The starting design is a nanobody of 115 residues, modelled against a transthyretin-like family protein from Mesorhabditis belari.

Target sequence: MRIQFFIVAFLLAVQPVTTSNQAIRIAGKLLCSGKSITGRVHLKSGSNFLTRGTLKDVRTEPDGRFELSWSSRWFNWPVAEPKLSIYTDCVVKECRRESKFPLSESNFTSGTEAQLIDLGDIEIRALRWVRYCNYEKGDLT

Starting nanobody: QVQLQESGGGLVQPGGSLRLSCAASGSSIRDYVLGWYRQPPGKQREWVATISTESDPYYADSVKGRFAISRDNAKNTVYLQMNDLKPEDTAVYYCNALRGVDVSWGQGTQVTVSS

Structure prediction before any mutation:
Amino acid sequence: MRIQFFIVAFLLAVQPVTTSNQAIRIAGKLLCSGKSITGRVHLKSGSNFLTRGTLKDVRTEPDGRFELSWSSRWFNWPVAEPKLSIYTDCVVKECRRESKFPLSESNFTSGTEAQLIDLGDIEIRALRWVRYCNYEKGDLT
Amino acid sequence: QVQLQESGGGLVQPGGSLRLSCAASGSSIRDYVLGWYRQPPGKQREWVATISTESDPYYADSVKGRFAISRDNAKNTVYLQMNDLKPEDTAVYYCNALRGVDVSWGQGTQVTVSS
Repeated sequence: MRIQFFIVAFLLAVQPVTTSNQAIRIAGKLLCSGKSITGRVHLKSGSNFLTRGTLKDVRTEPDGRFELSWSSRWFNWPVAEPKLSIYTDCVVKECRRESKFPLSESNFTSGTEAQLIDLGDIEIRALRWVRYCNYEKGDLT
Repeated sequence: QVQLQESGGGLVQPGGSLRLSCAASGSSIRDYVLGWYRQPPGKQREWVATISTESDPYYADSVKGRFAISRDNAKNTVYLQMNDLKPEDTAVYYCNALRGVDVSWGQGTQVTVSS
């Protein structure tokens, strides 16, 4: 009797929460003029100072590769205005460069696992970007 | 949702020229960053050239001055003019298109430069 109850409670705790989540996986390799460069990659939500947030923050490997994986934990609200932000010091070493990649709900999957979105080799110089001067370089390492 | 198809590859002697085309369908390329990549035999795929949505071109050092990337948004096509070809330019050439995280790749076209 007690063993059967414990098994049922375990199955219920595993099933409903994990299958209703949103998940995303994005990978790529950063290039600056064809050479590997390091940087940071953020999954962000919102668009203004009241609603904005960083859902996930990863650093690239030394060779410029990255993989960002994220899933919602305990509710399935759509991520508001999701975007991917890539930060490098490509071109101007003293100014941080941000490239924004808008995301949609179709880039997320239901459940705890997502298909990989492989961006491949990304030449940062060819992307639209915003320059931040006076930014601390340590944030890119 | 954009679909890409390369063409214009072939066999050419050193010093010769080829023009690669990459025709897009399913969506306009106007808002896409477009690129050319190549995979030499037995090597990893490497970047060749990229053209921004504003038609600004960028090149790998190994092809600067010999290759020219261009786009024609009205024809929904990106081009790679390859001049002064060398044996080390032998590779399968791929185009790609990137808009946000939407990435599409062509199937590739073989370029062979041999005497």

Residues are numbered sequentially along each chain, without an antibody numbering scheme. All structures and outcomes here are computed, and none has been tested in the laboratory.

The nanobody uses both framework and loops. Framework Y37 hydrogen bonds to the backbone of target D121, and W47 lies against target L31, G34 and E123. In CDR2, T50 and Y58 meet target A126, Y58 hydrogen bonds to the backbone of target R125, and T53 and E54 engage target R128. In CDR3, V101 rests on target F101, L103, N107 and L119, with V103 also against L119. This design is the first lead.

## Design 1: V103N

The V103N variant, set against the current lead, is predicted to be a weaker binder. Valine in CDR3 covers target L119, whereas the asparagine variant finds no reliable pose. A polar amide is plausibly a poor partner for that leucine. The swap is dropped.

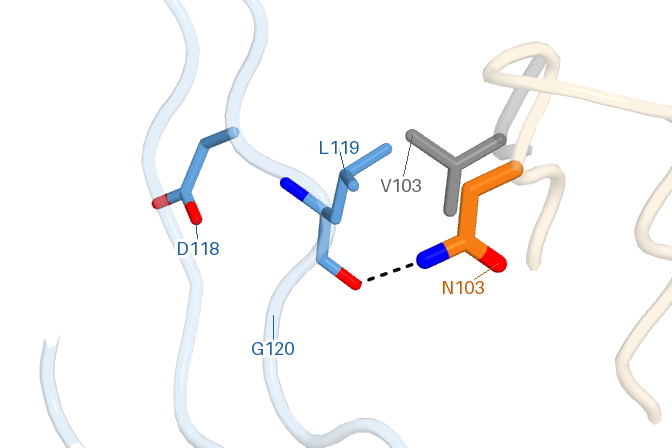
V103N near target D118, L119 and G120, with the old side chain gray, the new one orange and target residues blue. Each close-up shows one of several predicted models, with close polar atoms joined by dashes; the description keeps to bonds found in a majority of the models.

## Design 2: E54Y

With E54Y in place, predicted binding is about the same as for the current lead. The CDR2 glutamate forms a salt bridge with target R128, while tyrosine makes no lasting contact. The bridge therefore seems dispensable here, perhaps because water competes for exposed charges. The lead keeps E54.

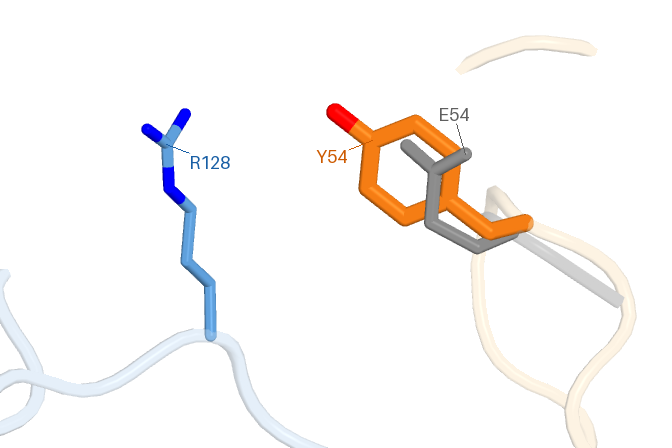
E54Y beside target R128.

## Design 3: G100Y

G100Y is probably a better binder, the prediction says. Glycine in CDR3 only grazes target F101 and P102, but tyrosine settles against P102. Aromatic rings pack well on proline, which may explain the gain. This becomes the current lead.

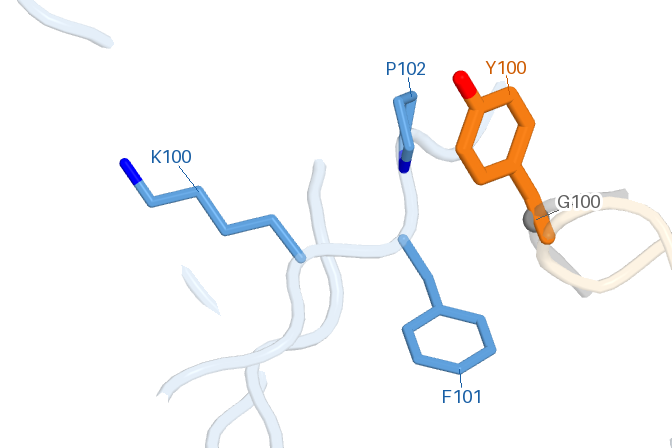
G100Y near target K100, F101 and P102.

## Design 4: T50F

The T50F variant is predicted to bind far more weakly than the current lead. The CDR2 threonine sits against target A126, and with phenylalanine there is no dependable pose. The ring may be too bulky for this spot. T50 stays.

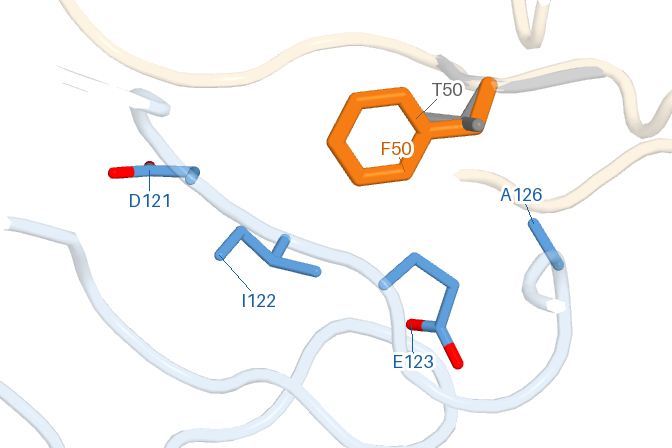
T50F, overlaid on the earlier pose, near target D121, I122, E123 and A126.

## Design 5: V33L/E54Q/Y58I

With V33L/E54Q/Y58I in place, modelled binding is far weaker than for the current lead. Beforehand, V33 in CDR1 brushes target A126 and L127, E54 pairs with target R128, and Y58 lies on target R125 and A126. The variant's placement is uncertain. Losing the ring at 58 is a plausible cause, but the swaps cannot be separated, and all are dropped.

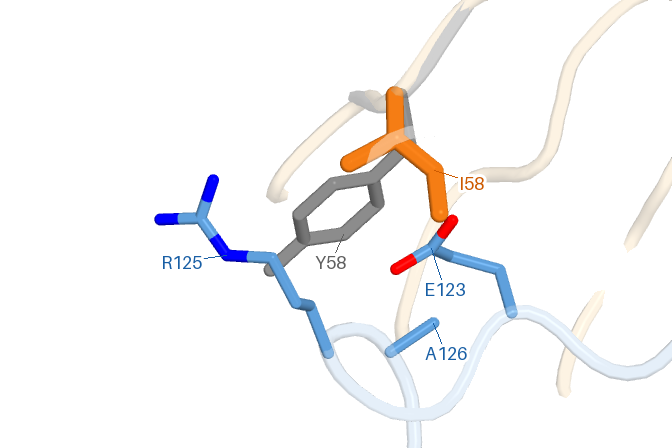
Y58I, overlaid on the earlier pose, near target E123, R125 and A126.

## Design 6: Y58E

The prediction for Y58E is a much worse binder. Tyrosine offers a broad face to target R125 and A126 and a hydrogen bond to the R125 backbone, while glutamate yields no trustworthy pose. It likely gives up that packing and brings negative charge near target E123. The lead is unchanged.

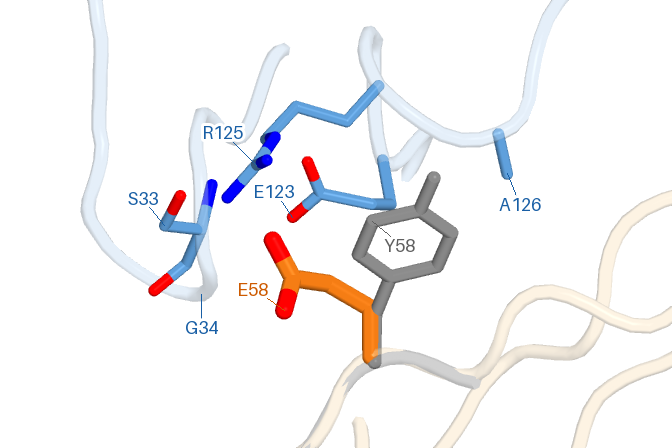
Y58E, overlaid on the earlier pose, near target S33, G34, E123, R125 and A126.

## Design 7: S52T/E54P/Y100G

Set against the current lead, S52T/E54P/Y100G is a far weaker binder in the model. Threonine at 52 meets target A126 as serine does, but proline at 54 loses the bridge to target R128. Glycine at 100 gives up packing on target P102 and merely skims F101. Undoing the earlier gain probably hurts, and proline may strain CDR2. None is kept.

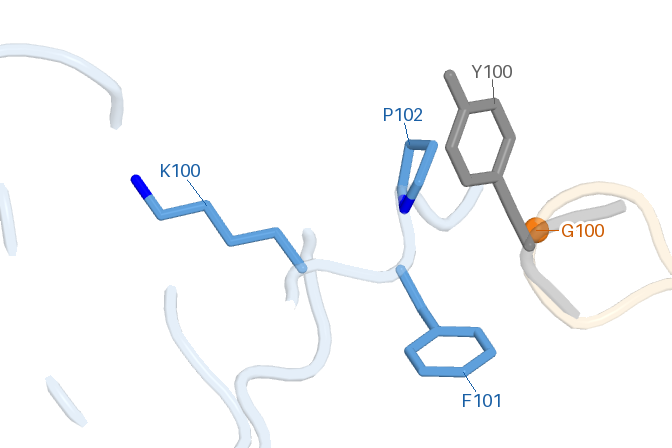
Y100G near target K100, F101 and P102.

## Design 8: E54Y/Y58D/V101M

With E54Y/Y58D/V101M in place, binding is expected to be far weaker than for the current lead. The old residues contact target R128, R125 and A126, and the hydrophobic patch of F101, L103 and L119; the variant has no settled pose. E54Y alone was neutral and Y58D resembles Y58E, so suspicion falls on the aspartate, though methionine may contribute. All are discarded.

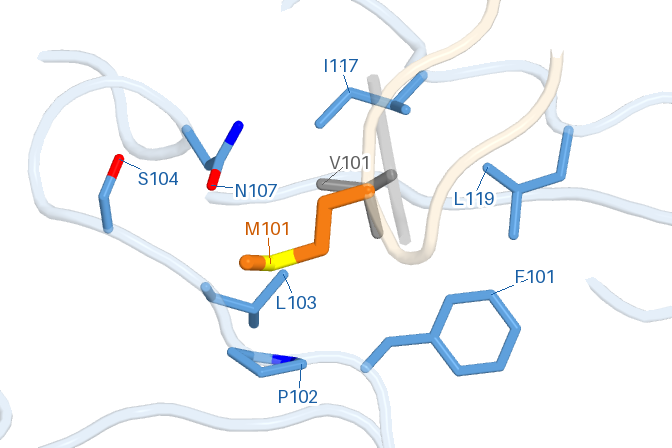
V101M, overlaid on the earlier pose, near target residues including F101, L103 and L119.

## Design 9: Y58W

Y58W comes out of the calculation as a likely better binder. Tryptophan loses the hydrogen bond to target R125, yet keeps the packing on R125 and A126 and extends to S33 and E123. Elsewhere, nanobody Y37 reaches target G120, R45 forms a salt bridge with target D118, and W105 hydrogen bonds to the D118 backbone. The larger ring may seat the whole framework more closely. This is now the current lead.

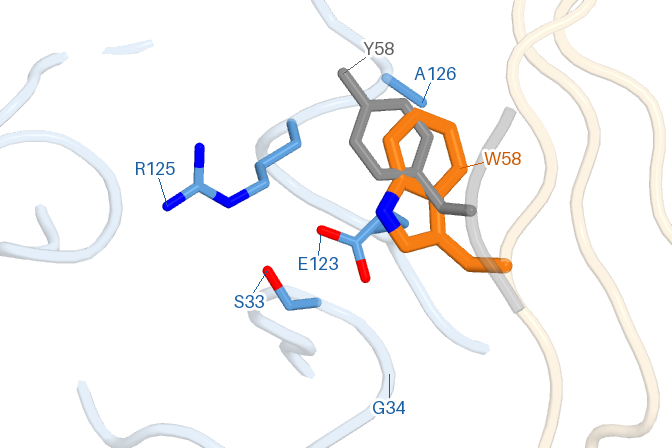
Y58W near target S33, G34, E123, R125 and A126.

## Design 10: V101I

The V101I variant is predicted to be equivalent to the current lead. Isoleucine keeps target L103 and L119 and trades F101 for I26 and I117. The patch seems to accept either branched hydrophobic side chain. Valine stays in the lead.

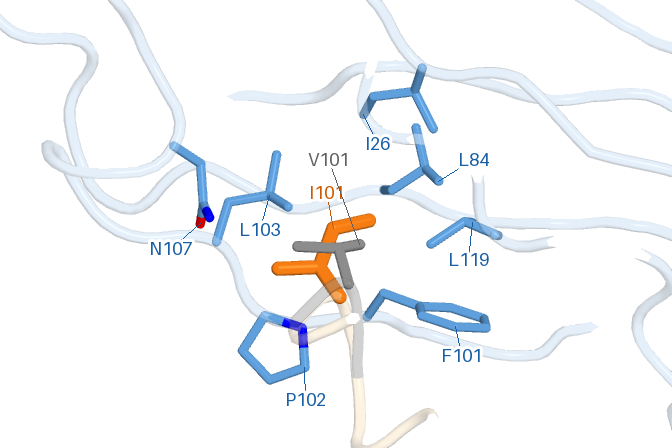
V101I near target residues including I26, F101, L103 and L119.

## Design 11: V33D/V101T/V103N

With V33D/V101T/V103N in place, computed binding is far weaker than for the current lead. In the lead, these valines rest on target A126, the patch around L119, and D118, respectively. Making them all polar leaves no convincing pose, plausibly because hydrophobic packing is lost. Only V103N has been seen to hurt alone. The lead stands.

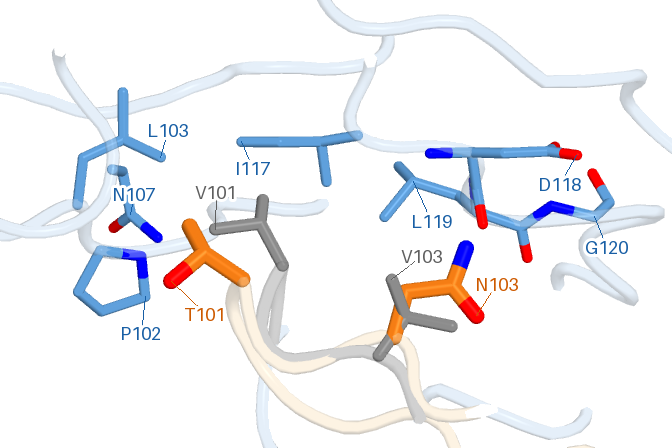
V101T and V103N, overlaid on the earlier pose, near target residues including L103, D118 and L119.

## Design 12: T53P/R99L/V101I

The forecast for T53P/R99L/V101I is probably a better binder. Neither T53 nor R99 holds a steady contact in the lead, whereas P53 leans on target R128 and L99 lightly touches target W129. I101 again reaches target I26 and I117. Nanobody D31 also gains a salt bridge with target R128, and T50 packs against target E123. Since V101I alone was neutral, the gain may come from the other swaps or the combination. All three enter the current lead.

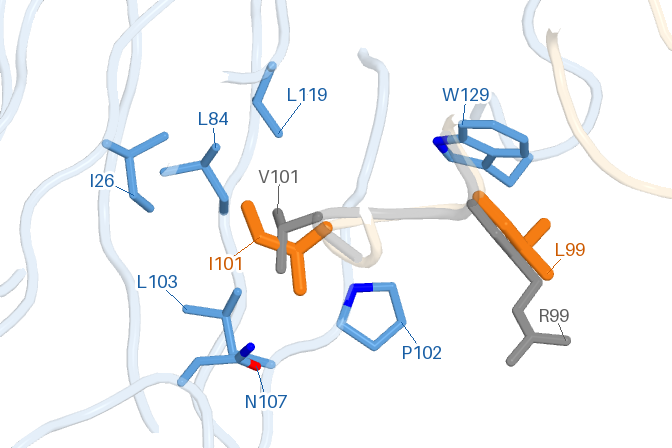
V101I and R99L near target residues including I26, L103, L119 and W129.

## Design 13: T50W

Compared with the current lead, T50W is a far weaker binder by prediction. Threonine fits against target E123, while the tryptophan variant cannot be placed reliably. As with phenylalanine, crowding is the likely reason. T50 is retained.

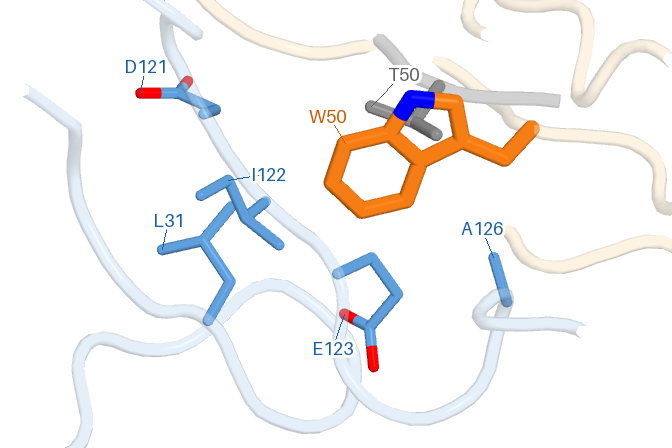
T50W near target L31, D121, I122, E123 and A126.

## Design 14: R30S

With R30S in place, modelled binding matches that of the current lead. Arginine and serine alike only graze target R128, so this CDR1 position appears peripheral. The swap is not carried forward.

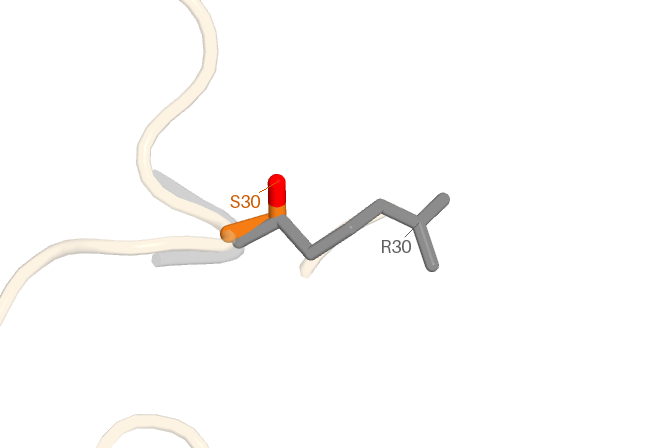
R30S, with no target residue close enough to be drawn.

## Design 15: W58Y

W58Y is, by the model's reckoning, probably a worse binder. Tyrosine still covers target E123, R125 and A126 but no longer reaches S33. This supports the idea that the ring's breadth matters. The lead keeps tryptophan.

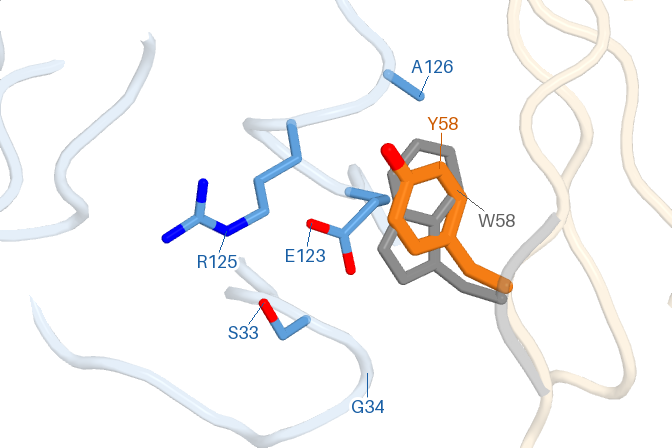
W58Y near target S33, G34, E123, R125 and A126.

## Design 16: S55G

The S55G variant is predicted to bind as well as the current lead. Neither residue at this CDR2 position makes a consistent target contact, so there seems little to gain or lose. S55 stays.

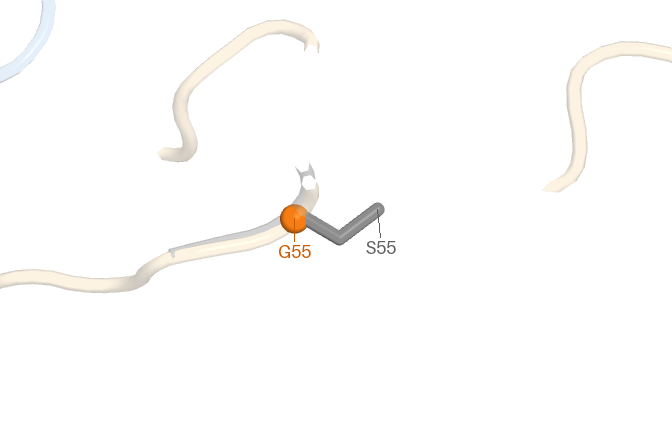
S55G, with no target residue near enough to be shown.

## Design 17: V33E/Y100M/I101V

With V33E/Y100M/I101V in place, predicted binding is far weaker than for the current lead. In the lead, V33 meets target A126, Y100 spans target F101, P102 and W129, and I101 fills the hydrophobic patch. The variant has no clear pose. Valine at 101 served earlier, so the new charge or the lost ring is the likelier cause. None is adopted.

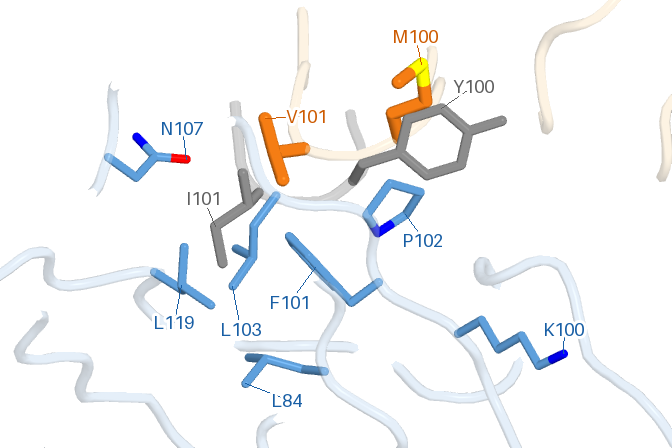
I101V and Y100M near target residues including F101, P102, L103 and L119.

## Design 18: T50S

T50S is computed to be a much worse binder. Threonine packs against target E123, whereas serine only brushes target D121. The contacts alone hardly explain so large a loss for one methyl group, but with both large rings also failing, this spot seems to need a close fit. The swap is dropped.

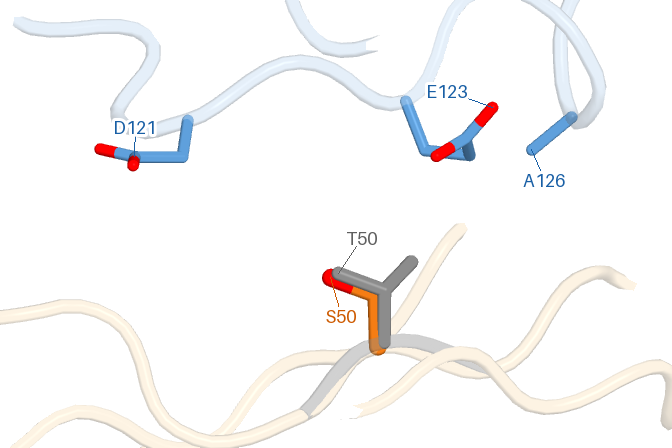
T50S near target D121, E123 and A126.

## What this target wants

The best design is design 12, which carries T53P/Y58W/R99L/G100Y/V101I. It is predicted to bind far better than the start, with a confidently modelled interface.

Final nanobody: QVQLQESGGGLVQPGGSLRLSCAASGSSIRDYVLGWYRQPPGKQREWVATISPESDPWYADSVKGRFAISRDNAKNTVYLQMNDLKPEDTAVYYCNALLYIDVSWGQGTQVTVSS

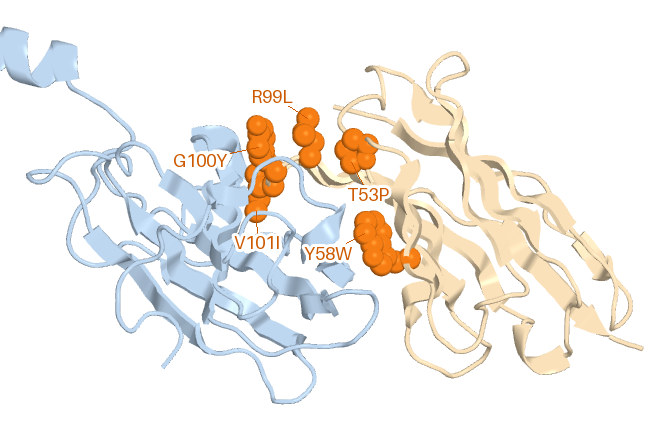
The final complex, with the target pale blue, the nanobody pale orange and side chains that differ from the start as orange spheres.

The predictions favor a broad aromatic at nanobody position 58, tryptophan over tyrosine, across target S33, E123, R125 and A126. In CDR3 they favor tyrosine at 100 against target P102, isoleucine or valine at 101 on target L103 and L119, and valine at 103 beside them. Position 50 does best as threonine. Framework Y37, R45, W47 and W105, never varied, hold target D118, G120 and D121, while D31, P53 and E54 surround target R128. P53 and L99 are supported only in combination.

Positions 30, 54 and 55 each tolerate the single swap tried. The predictions argue against large rings or serine at 50, an acid at 58 and asparagine at 103, and, less certainly, against an acid at 33 or a polar side chain at 101.